Mutational analysis of a nanobody against a Methanothrix DsrH family protein

The target was a DsrH family protein from Methanothrix: MGPVVFLVDSPPYSYERAFGALNAAAVCLPIGSAVALYADGVYLALADQRGHLAGLLYAYPEIDVFAHEPSMAERGLLSCDLLDRVEMLDDLEFVERIKSFRAMVVM

The starting binder was a nanobody, numbered sequentially along its chain: QVQLQESGGGLVQAGGSLRLSCAASGRDLNLYIMGWFRQAPGKEREFVAAIRWRSGRTKYVDSVKGRFTISRDNSKNTVYLEMNSLKPEDTAVYYCGAAPIGVYSIQLPELYDYWGQGTQVTVSS

All structures and binding outcomes described here were produced by a model, and none was measured.

The first candidate changed isoleucine 101 to leucine in the binder's CDR3 and was predicted to boost binding. Ile101 had rested against Leu92, Glu93 and Glu96 on a target helix. Leu101 kept only Leu92 and Glu93, and the binder's Arg52 lost its salt bridge to Glu93, so the contacts did not explain the gain. Leucine, which branches farther from the backbone, may simply have fitted the helix surface better. This candidate became the parent sequence, on which further mutations were made.

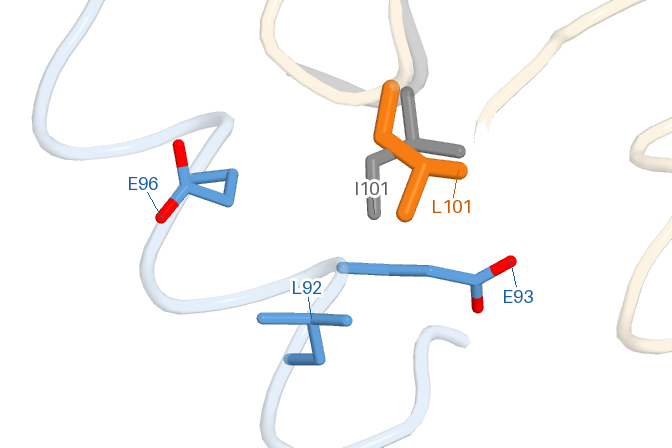
Isoleucine 101 to leucine, with the old side chain in gray, the new one in orange and target residues Leu92, Glu93 and Glu96 in blue. These views use one predicted model apiece and draw its polar contacts as dashes; only those that persist from model to model count as bonds in the text.

Arginine 52 to asparagine and serine 55 to valine, made together in CDR2, came out far behind in the prediction. In the parent sequence, Arg52 lay against the target's Leu89, close to the like charge of its Arg97, while Ser55 grazed the target's Glu93. The model could not place the mutant on the target with confidence, so there were no new contacts to examine, and the loss could not be assigned to either mutation.

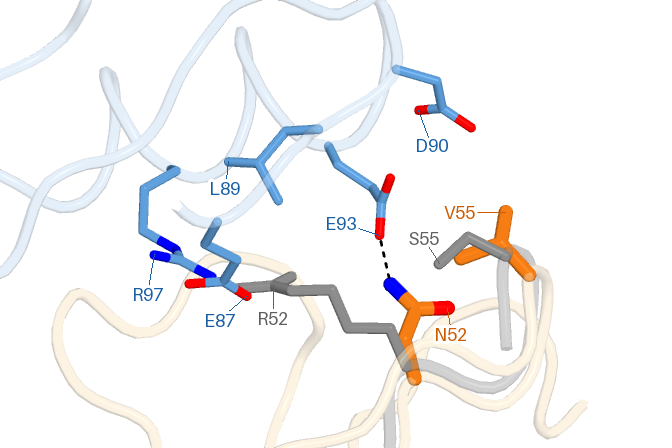
Arginine 52 to asparagine and serine 55 to valine, with target residues Leu89, Glu93 and Arg97.

In CDR3, tyrosine 104 to aspartate combined with isoleucine 106 to tyrosine was predicted to be very harmful. Tyr104 had covered the target's Pro3 and Phe101 and formed backbone hydrogen bonds with its Arg97 and Ser100, whereas Ile106 only brushed the target's Glu87. No reliable complex emerged for this candidate. A small charged side chain would plausibly suit that nonpolar patch poorly, although the added bulk at position 106 may also have contributed.

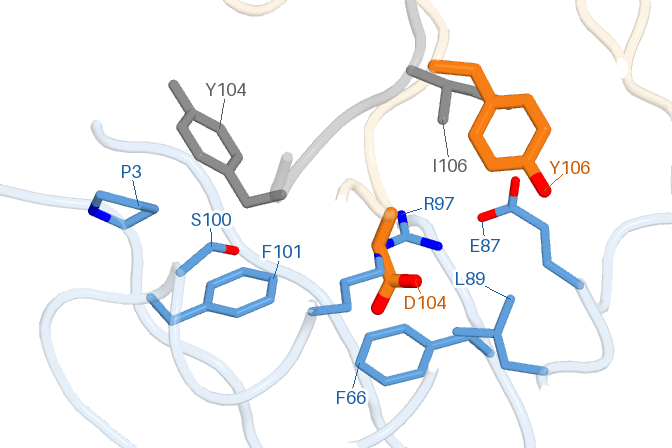
Tyrosine 104 to aspartate and isoleucine 106 to tyrosine, overlaid on the parent's pose with target residues Pro3, Glu87, Arg97, Ser100 and Phe101.

The next candidate paired tyrosine 104 to tryptophan with glutamine 107 to arginine, both in CDR3, and came out ahead in the prediction. Trp104 retained the tyrosine's contacts and backbone hydrogen bonds, and its larger ring system also lay against the target's Gly32 and Ser100. Gln107 had scarcely reached the target's Asp64, but Arg107 formed a salt bridge with it and a hydrogen bond to the backbone of nearby Glu62. Broader packing, the new charge pair or both could account for the gain. Both mutations were carried forward in the parent sequence.

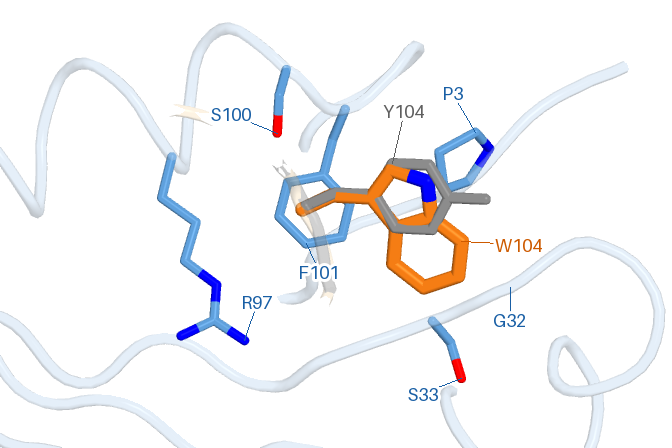
Tyrosine 104 to tryptophan, with target residues Pro3, Gly32, Arg97, Ser100 and Phe101.

Changing tryptophan 104 to phenylalanine was predicted to diminish binding. Phe104 still met the target's Pro3 and Phe101 and kept the backbone hydrogen bonds, but it gave up the packing against Gly32 and Ser100, leaving the same footprint as the original tyrosine. Because the binder's Arg107 was unchanged, this comparison suggested that the wider surface of tryptophan was useful in itself. Trp104 was retained.

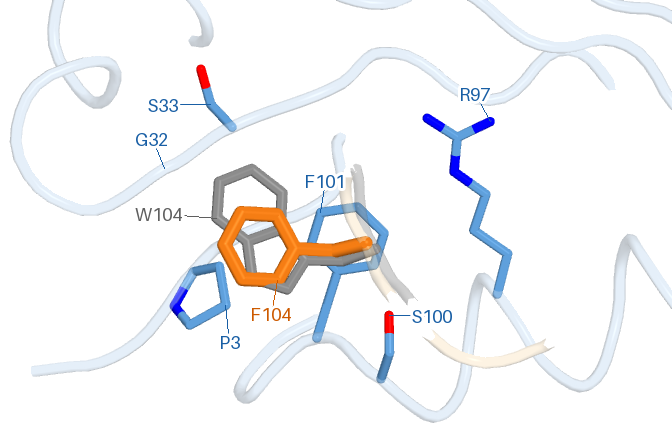
Tryptophan 104 to phenylalanine, with target residues Pro3, Gly32, Ser100 and Phe101.

Isoleucine 106 to valine, in CDR3, was predicted to be harmless. Ile106 had made only glancing contact with the target's Glu87, and the shorter valine had no persistent partner. The deleted methyl group apparently contributed little, and with nothing gained, the parent sequence stayed as it was.

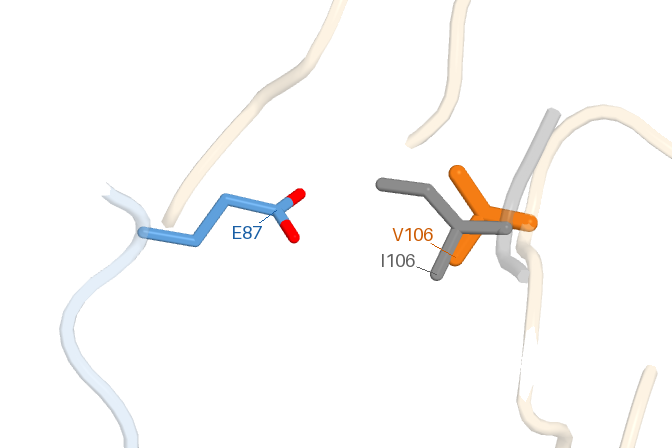
Isoleucine 106 to valine, with target residue Glu87.

Leucine 101 to alanine was predicted to diminish binding sharply. Leu101 had leaned on the target's Leu92 and Glu93, while alanine made no lasting contact. CDR2 was also affected: Arg54 and Lys59 lost their packing against the target's Asp90 and Glu87, respectively, although Arg52 gained a salt bridge with Glu87. A sizeable nonpolar side chain at position 101 thus appeared to cover the helix and perhaps to steady the neighboring loop.

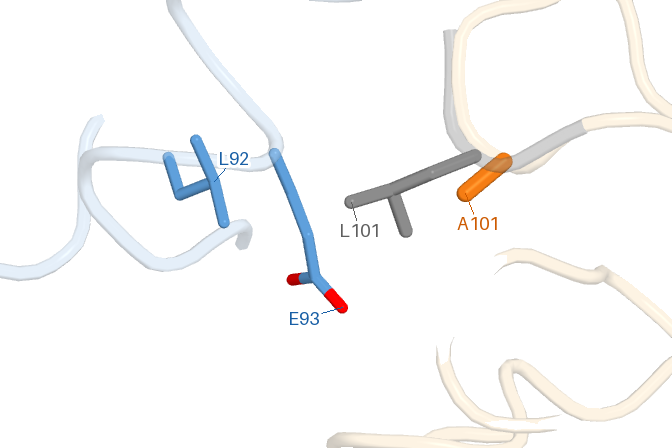
Leucine 101 to alanine, with target residues Leu92 and Glu93.

A candidate carrying arginine 54 to asparagine in CDR2 fell far behind in the prediction. Arg54 had formed a salt bridge with the target's Asp90 and stretched along Asp90, Leu92 and Glu93, whereas Asn54 offered only a hydrogen bond to Glu93. Elsewhere, the binder's Leu101 lost contact with target Leu92, and its Trp104 lost the backbone hydrogen bond to target Arg97. New contacts from the binder's Arg52 and Lys59 did not compensate. This acidic stretch probably favored both the charge and the length of arginine.

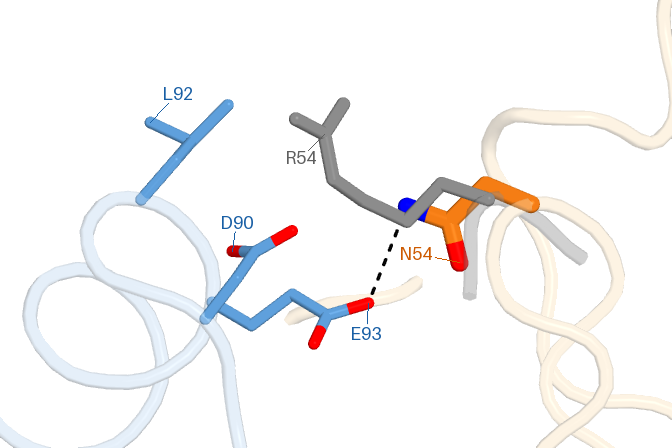
Arginine 54 to asparagine, with target residues Asp90, Leu92 and Glu93.

Serine 55 to valine, this time on its own, was predicted to be strongly harmful. In the current parent sequence, Ser55 formed a hydrogen bond with the target's Glu93. Valine touched the same residue but had no hydroxyl to offer it, and the adjacent Arg54 lost its packing along target residues Asp90, Leu92 and Glu93. The binder's Arg52 and Val103 gained polar contacts without rescuing the result. A branched nonpolar group beside a carboxylate likely both removed a useful bond and disturbed the loop.

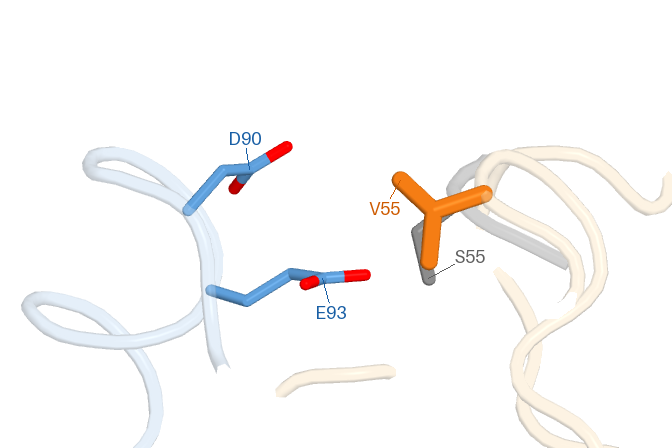
Serine 55 to valine, with target residues Asp90 and Glu93.

With lysine 59 to arginine in CDR2, predicted binding was essentially unchanged. Lys59 had rested on Glu87 in a target strand. Arg59 kept this contact and added a salt bridge to it, but also approached the positive charge of the target's Arg85. The attraction and repulsion may have cancelled, and the mutation was not kept.

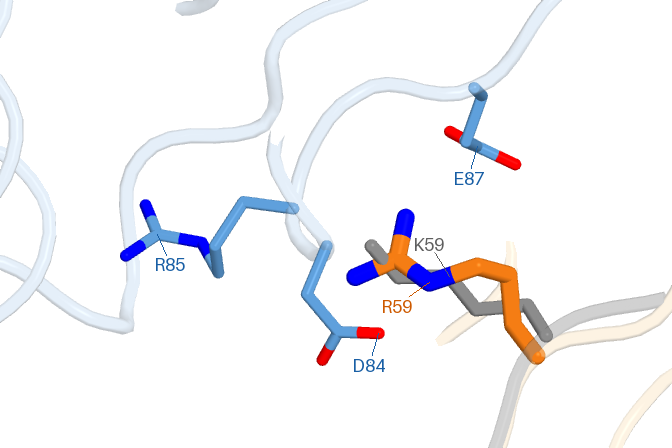
Lysine 59 to arginine, with target residues Asp84, Arg85 and Glu87.

At the same position, lysine 59 to tyrosine came out far behind in the prediction. The local contacts gave little sign of this, since Tyr59 still lay against the target's Glu87 and added a hydrogen bond to it. However, the binder's Arg57 moved onto Glu87, abandoning its salt bridge with target Glu69 and its contact with Met88, and the binder's Arg107 lost its hydrogen bond to the backbone of target Glu62. Accommodating the rigid ring may have cost more across the interface than it gained locally.

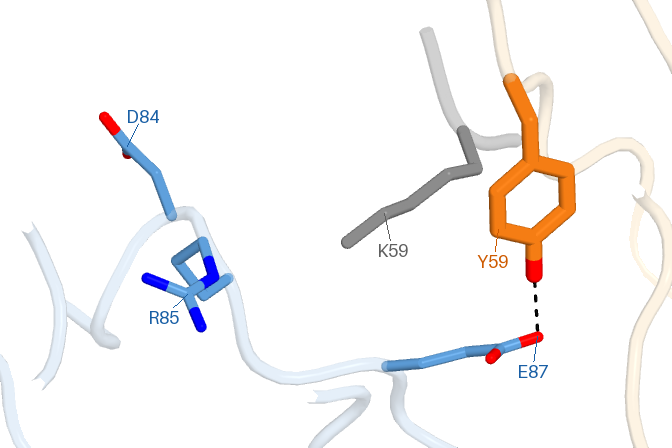
Lysine 59 to tyrosine, with target residues Asp84, Arg85 and Glu87.

Arginine 52 to valine in CDR2, together with arginine 107 to histidine in CDR3, was predicted to diminish binding. Val52 remained against the target's Glu93 but no longer reached Leu89, and His107 kept neither the salt bridge to target Asp64 nor the hydrogen bond to Glu62. The binder's Arg57 also left the target's Glu69 and Met88 to pair with Glu87 and Glu93, near the like charge of Arg97. Each shorter side chain gave up contacts, so their shares of the loss could not be separated.

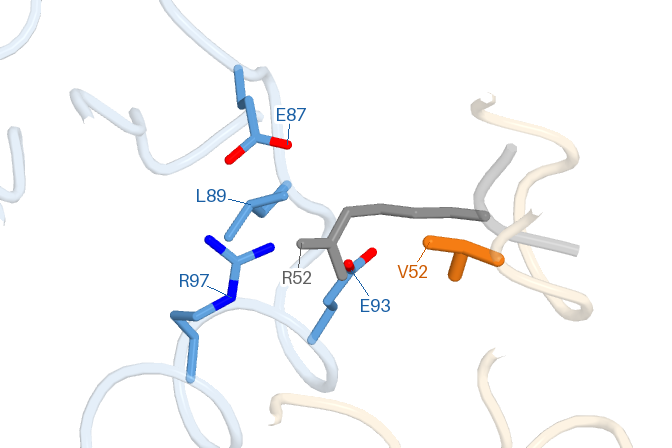
Arginine 52 to valine, with target residues Glu87, Leu89, Glu93 and Arg97.

The CDR2 mutation arginine 57 to lysine came out level with the parent sequence in the prediction. Lys57 preserved the salt bridge to the target's Glu69 but not the contact with Met88, and the binder's Arg54 lost its packing against target Asp90. Positive charge therefore seemed to matter more here than the exact shape of the side chain. Arg57 stayed in place.

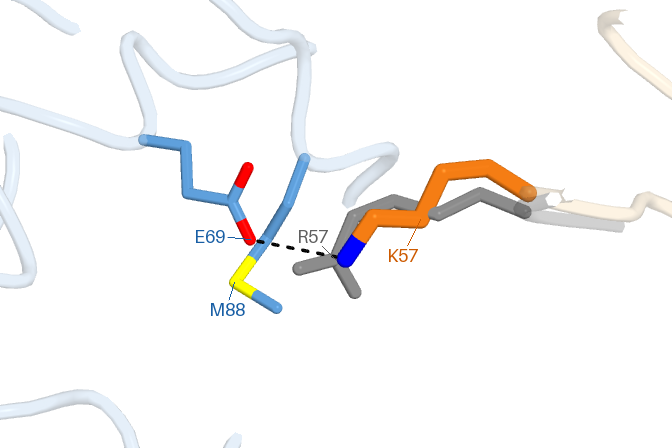
Arginine 57 to lysine, with target residues Glu69 and Met88.

Isoleucine 106 to leucine made no appreciable difference to predicted binding and was not adopted. Both side chains merely skimmed the target's Glu87. Together with the valine result, this suggested a peripheral position that tolerated different aliphatic shapes.

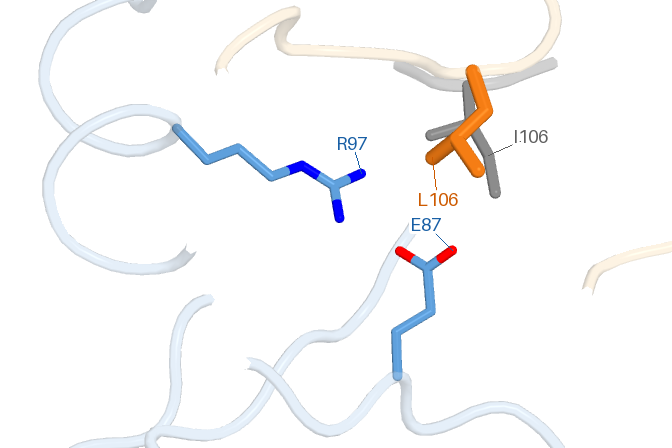
Isoleucine 106 to leucine, with target residues Glu87 and Arg97.

Arginine 52 to tyrosine, in CDR2, was predicted to be helpful. Arg52 had lain across the target's Leu89 and Glu93 while holding its positive charge near the target's Arg97. Tyr52 preserved that packing and formed a hydrogen bond with Arg97, so a likely repulsion became a favorable contact without sacrificing bulk. In CDR3, Leu101 gained contact with target Glu96 and Ser105 formed a hydrogen bond with target Asp64, while Gly102 lost its backbone hydrogen bond to target Ser100. This candidate became the parent sequence.

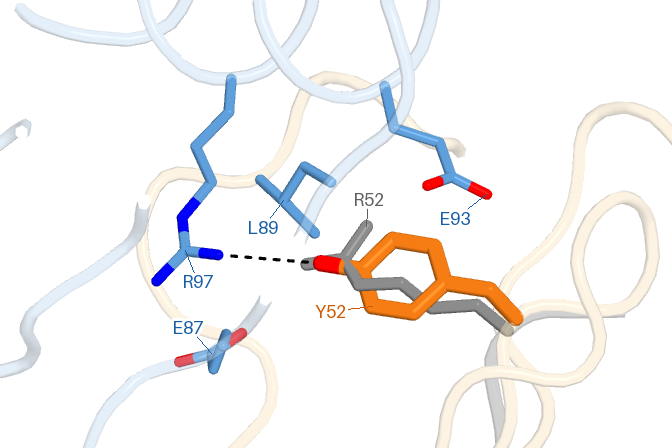
Arginine 52 to tyrosine, with target residues Leu89, Glu93 and Arg97.

Leucine 101 to isoleucine and isoleucine 106 to threonine, combined in CDR3, came out behind in the prediction. Ile101 touched the target's Leu92 and Glu96 but not Glu93, and Thr106 only grazed the target's Glu87 and Arg97, whereas Ile106 in this parent sat against Glu87. Hydrogen bonds from the binder's Tyr52 to target Arg97 and from its Lys59 to the backbone of target Arg85 disappeared, though Gly102 regained its bond to target Ser100. The result agreed with the earlier preference for leucine, but the threonine may have shared responsibility.

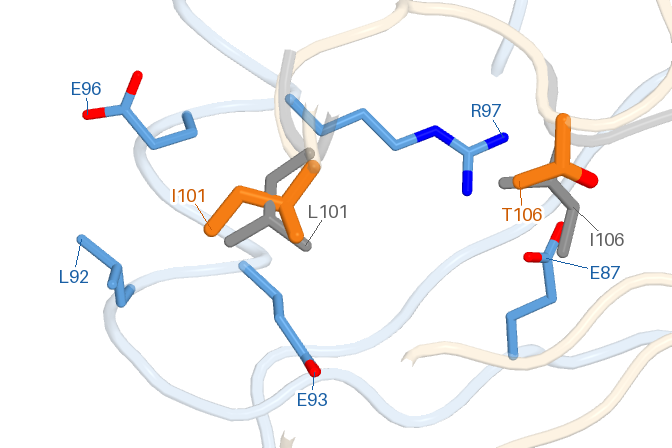
Leucine 101 to isoleucine and isoleucine 106 to threonine, with target residues Glu87, Leu92, Glu93, Glu96 and Arg97.

Lysine 59 to threonine in CDR2, with arginine 107 to lysine in CDR3, was predicted to be harmless. In this parent, Lys59 lay against the target's Glu87, formed a salt bridge with it and bonded to the backbone of Arg85, while Thr59 kept only a faint contact with Glu87. Lys107 maintained the salt bridge to target Asp64 without the hydrogen bond to Glu62. The lost interactions were apparently dispensable, although opposing effects of the two mutations could not be excluded. Neither was carried forward.

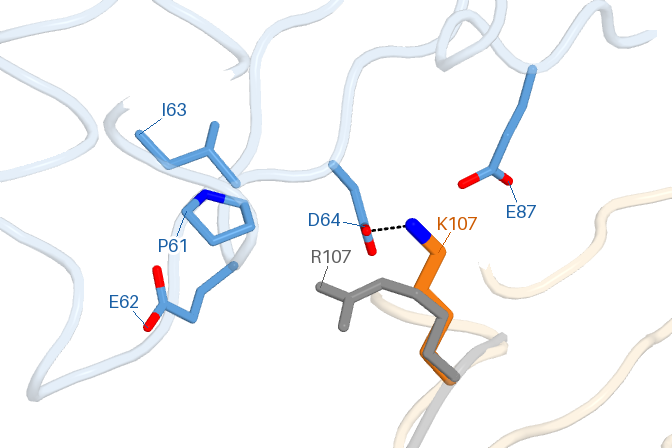
Arginine 107 to lysine, with target residues Glu62 and Asp64.

Arginine 54 to tyrosine in CDR2 and glycine 102 to glutamate in CDR3 were together predicted to diminish binding. Tyr54 hardly reached the target's Asp90, losing the arginine's salt bridge and its contacts with Leu92 and Glu93. Gly102 had only skirted the target's Glu96 and Ser100, whereas Glu102 settled against Lys99 and Ser100 but brought its negative charge close to Glu96. Other CDR2 residues gained hydrogen bonds, while Trp104 lost its backbone bond to target Arg97. Either the missing charge pair or the new repulsion could explain the outcome.

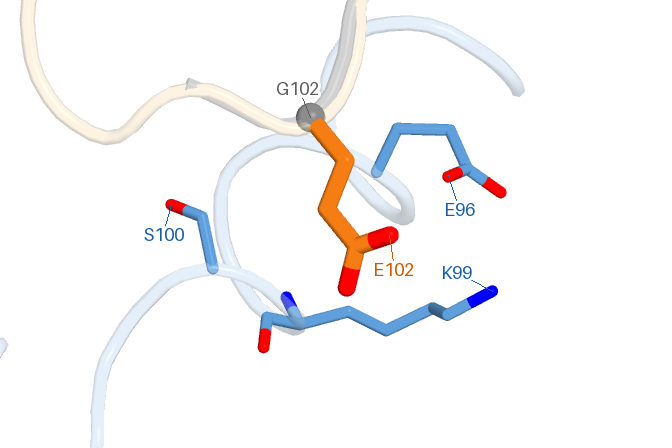
Glycine 102 to glutamate, with target residues Glu96, Lys99 and Ser100.

Serine 55 to aspartate, in CDR2, came out far behind in the prediction. Ser55 had formed a hydrogen bond with the target's Glu93, and the model found no dependable binding arrangement for the mutant. Aspartate presumably replaced a hydrogen bond donor with a negative charge facing the target's Glu93 and Asp90. As with valine, the result pointed to a need for the small hydroxyl side chain.

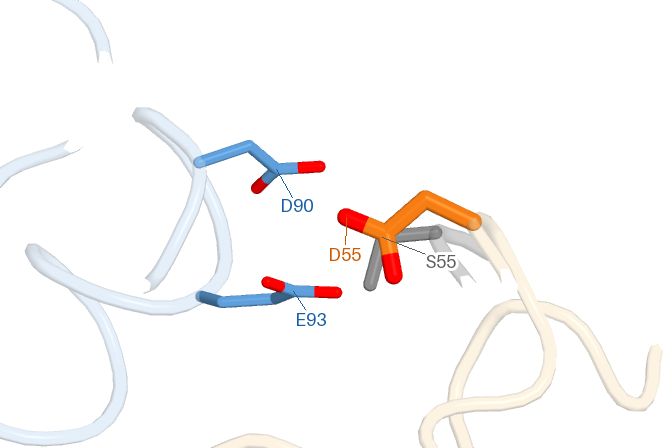
Serine 55 to aspartate, overlaid on the parent's pose with target residues Asp90 and Glu93.

The best design overall carried arginine 52 to tyrosine, isoleucine 101 to leucine, tyrosine 104 to tryptophan and glutamine 107 to arginine. It came out far ahead of the starting nanobody in the prediction, and its interface was modelled with confidence.

Its sequence was: QVQLQESGGGLVQAGGSLRLSCAASGRDLNLYIMGWFRQAPGKEREFVAAIYWRSGRTKYVDSVKGRFTISRDNSKNTVYLEMNSLKPEDTAVYYCGAAPLGVWSIRLPELYDYWGQGTQVTVSS

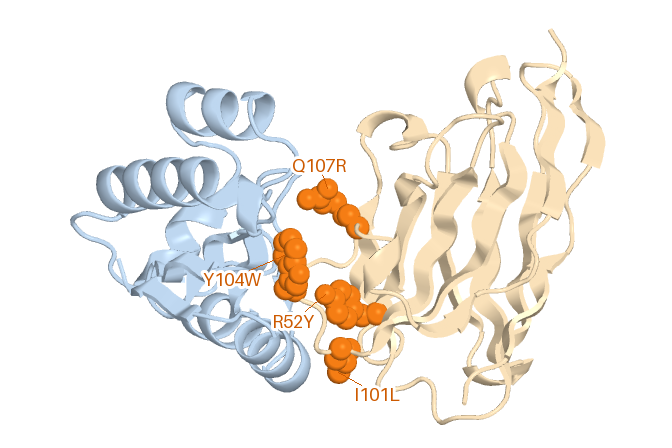
The whole final complex, with the target in pale blue, the binder in pale orange and the side chains that differ from the start as orange spheres.

Against this target, the predictions favored a binder that met acidic residues with positive charges or hydrogen bond donors and covered nonpolar patches with large side chains. In CDR2, this meant arginine at position 54 for the target's Asp90, serine at 55 for Glu93, and arginine or lysine at 57 for Glu69. Position 52 faced the target's Leu89 and the basic Arg97, and did best with the large, neutral tyrosine. In CDR3, the predictions favored leucine at 101 against the target helix, tryptophan at 104 over the target's Pro3, Gly32, Ser100 and Phe101, and probably a long basic side chain at 107 for Asp64. The binder's Ser105 and framework Lys65 also engaged the target's Asp64 and Asp84, respectively, but were never varied.

Binder position 106 tolerated valine or leucine, and position 59 accepted arginine or, in a paired mutation, threonine, but not tyrosine. The predictions argued against trimming the side chains at 54, 101 or 104 and against placing a nonpolar or acidic residue at 55. Short side chains at 52, acidic ones at 102 or 104 and histidine at 107 also appeared unfavorable, although that evidence came only from combined mutations.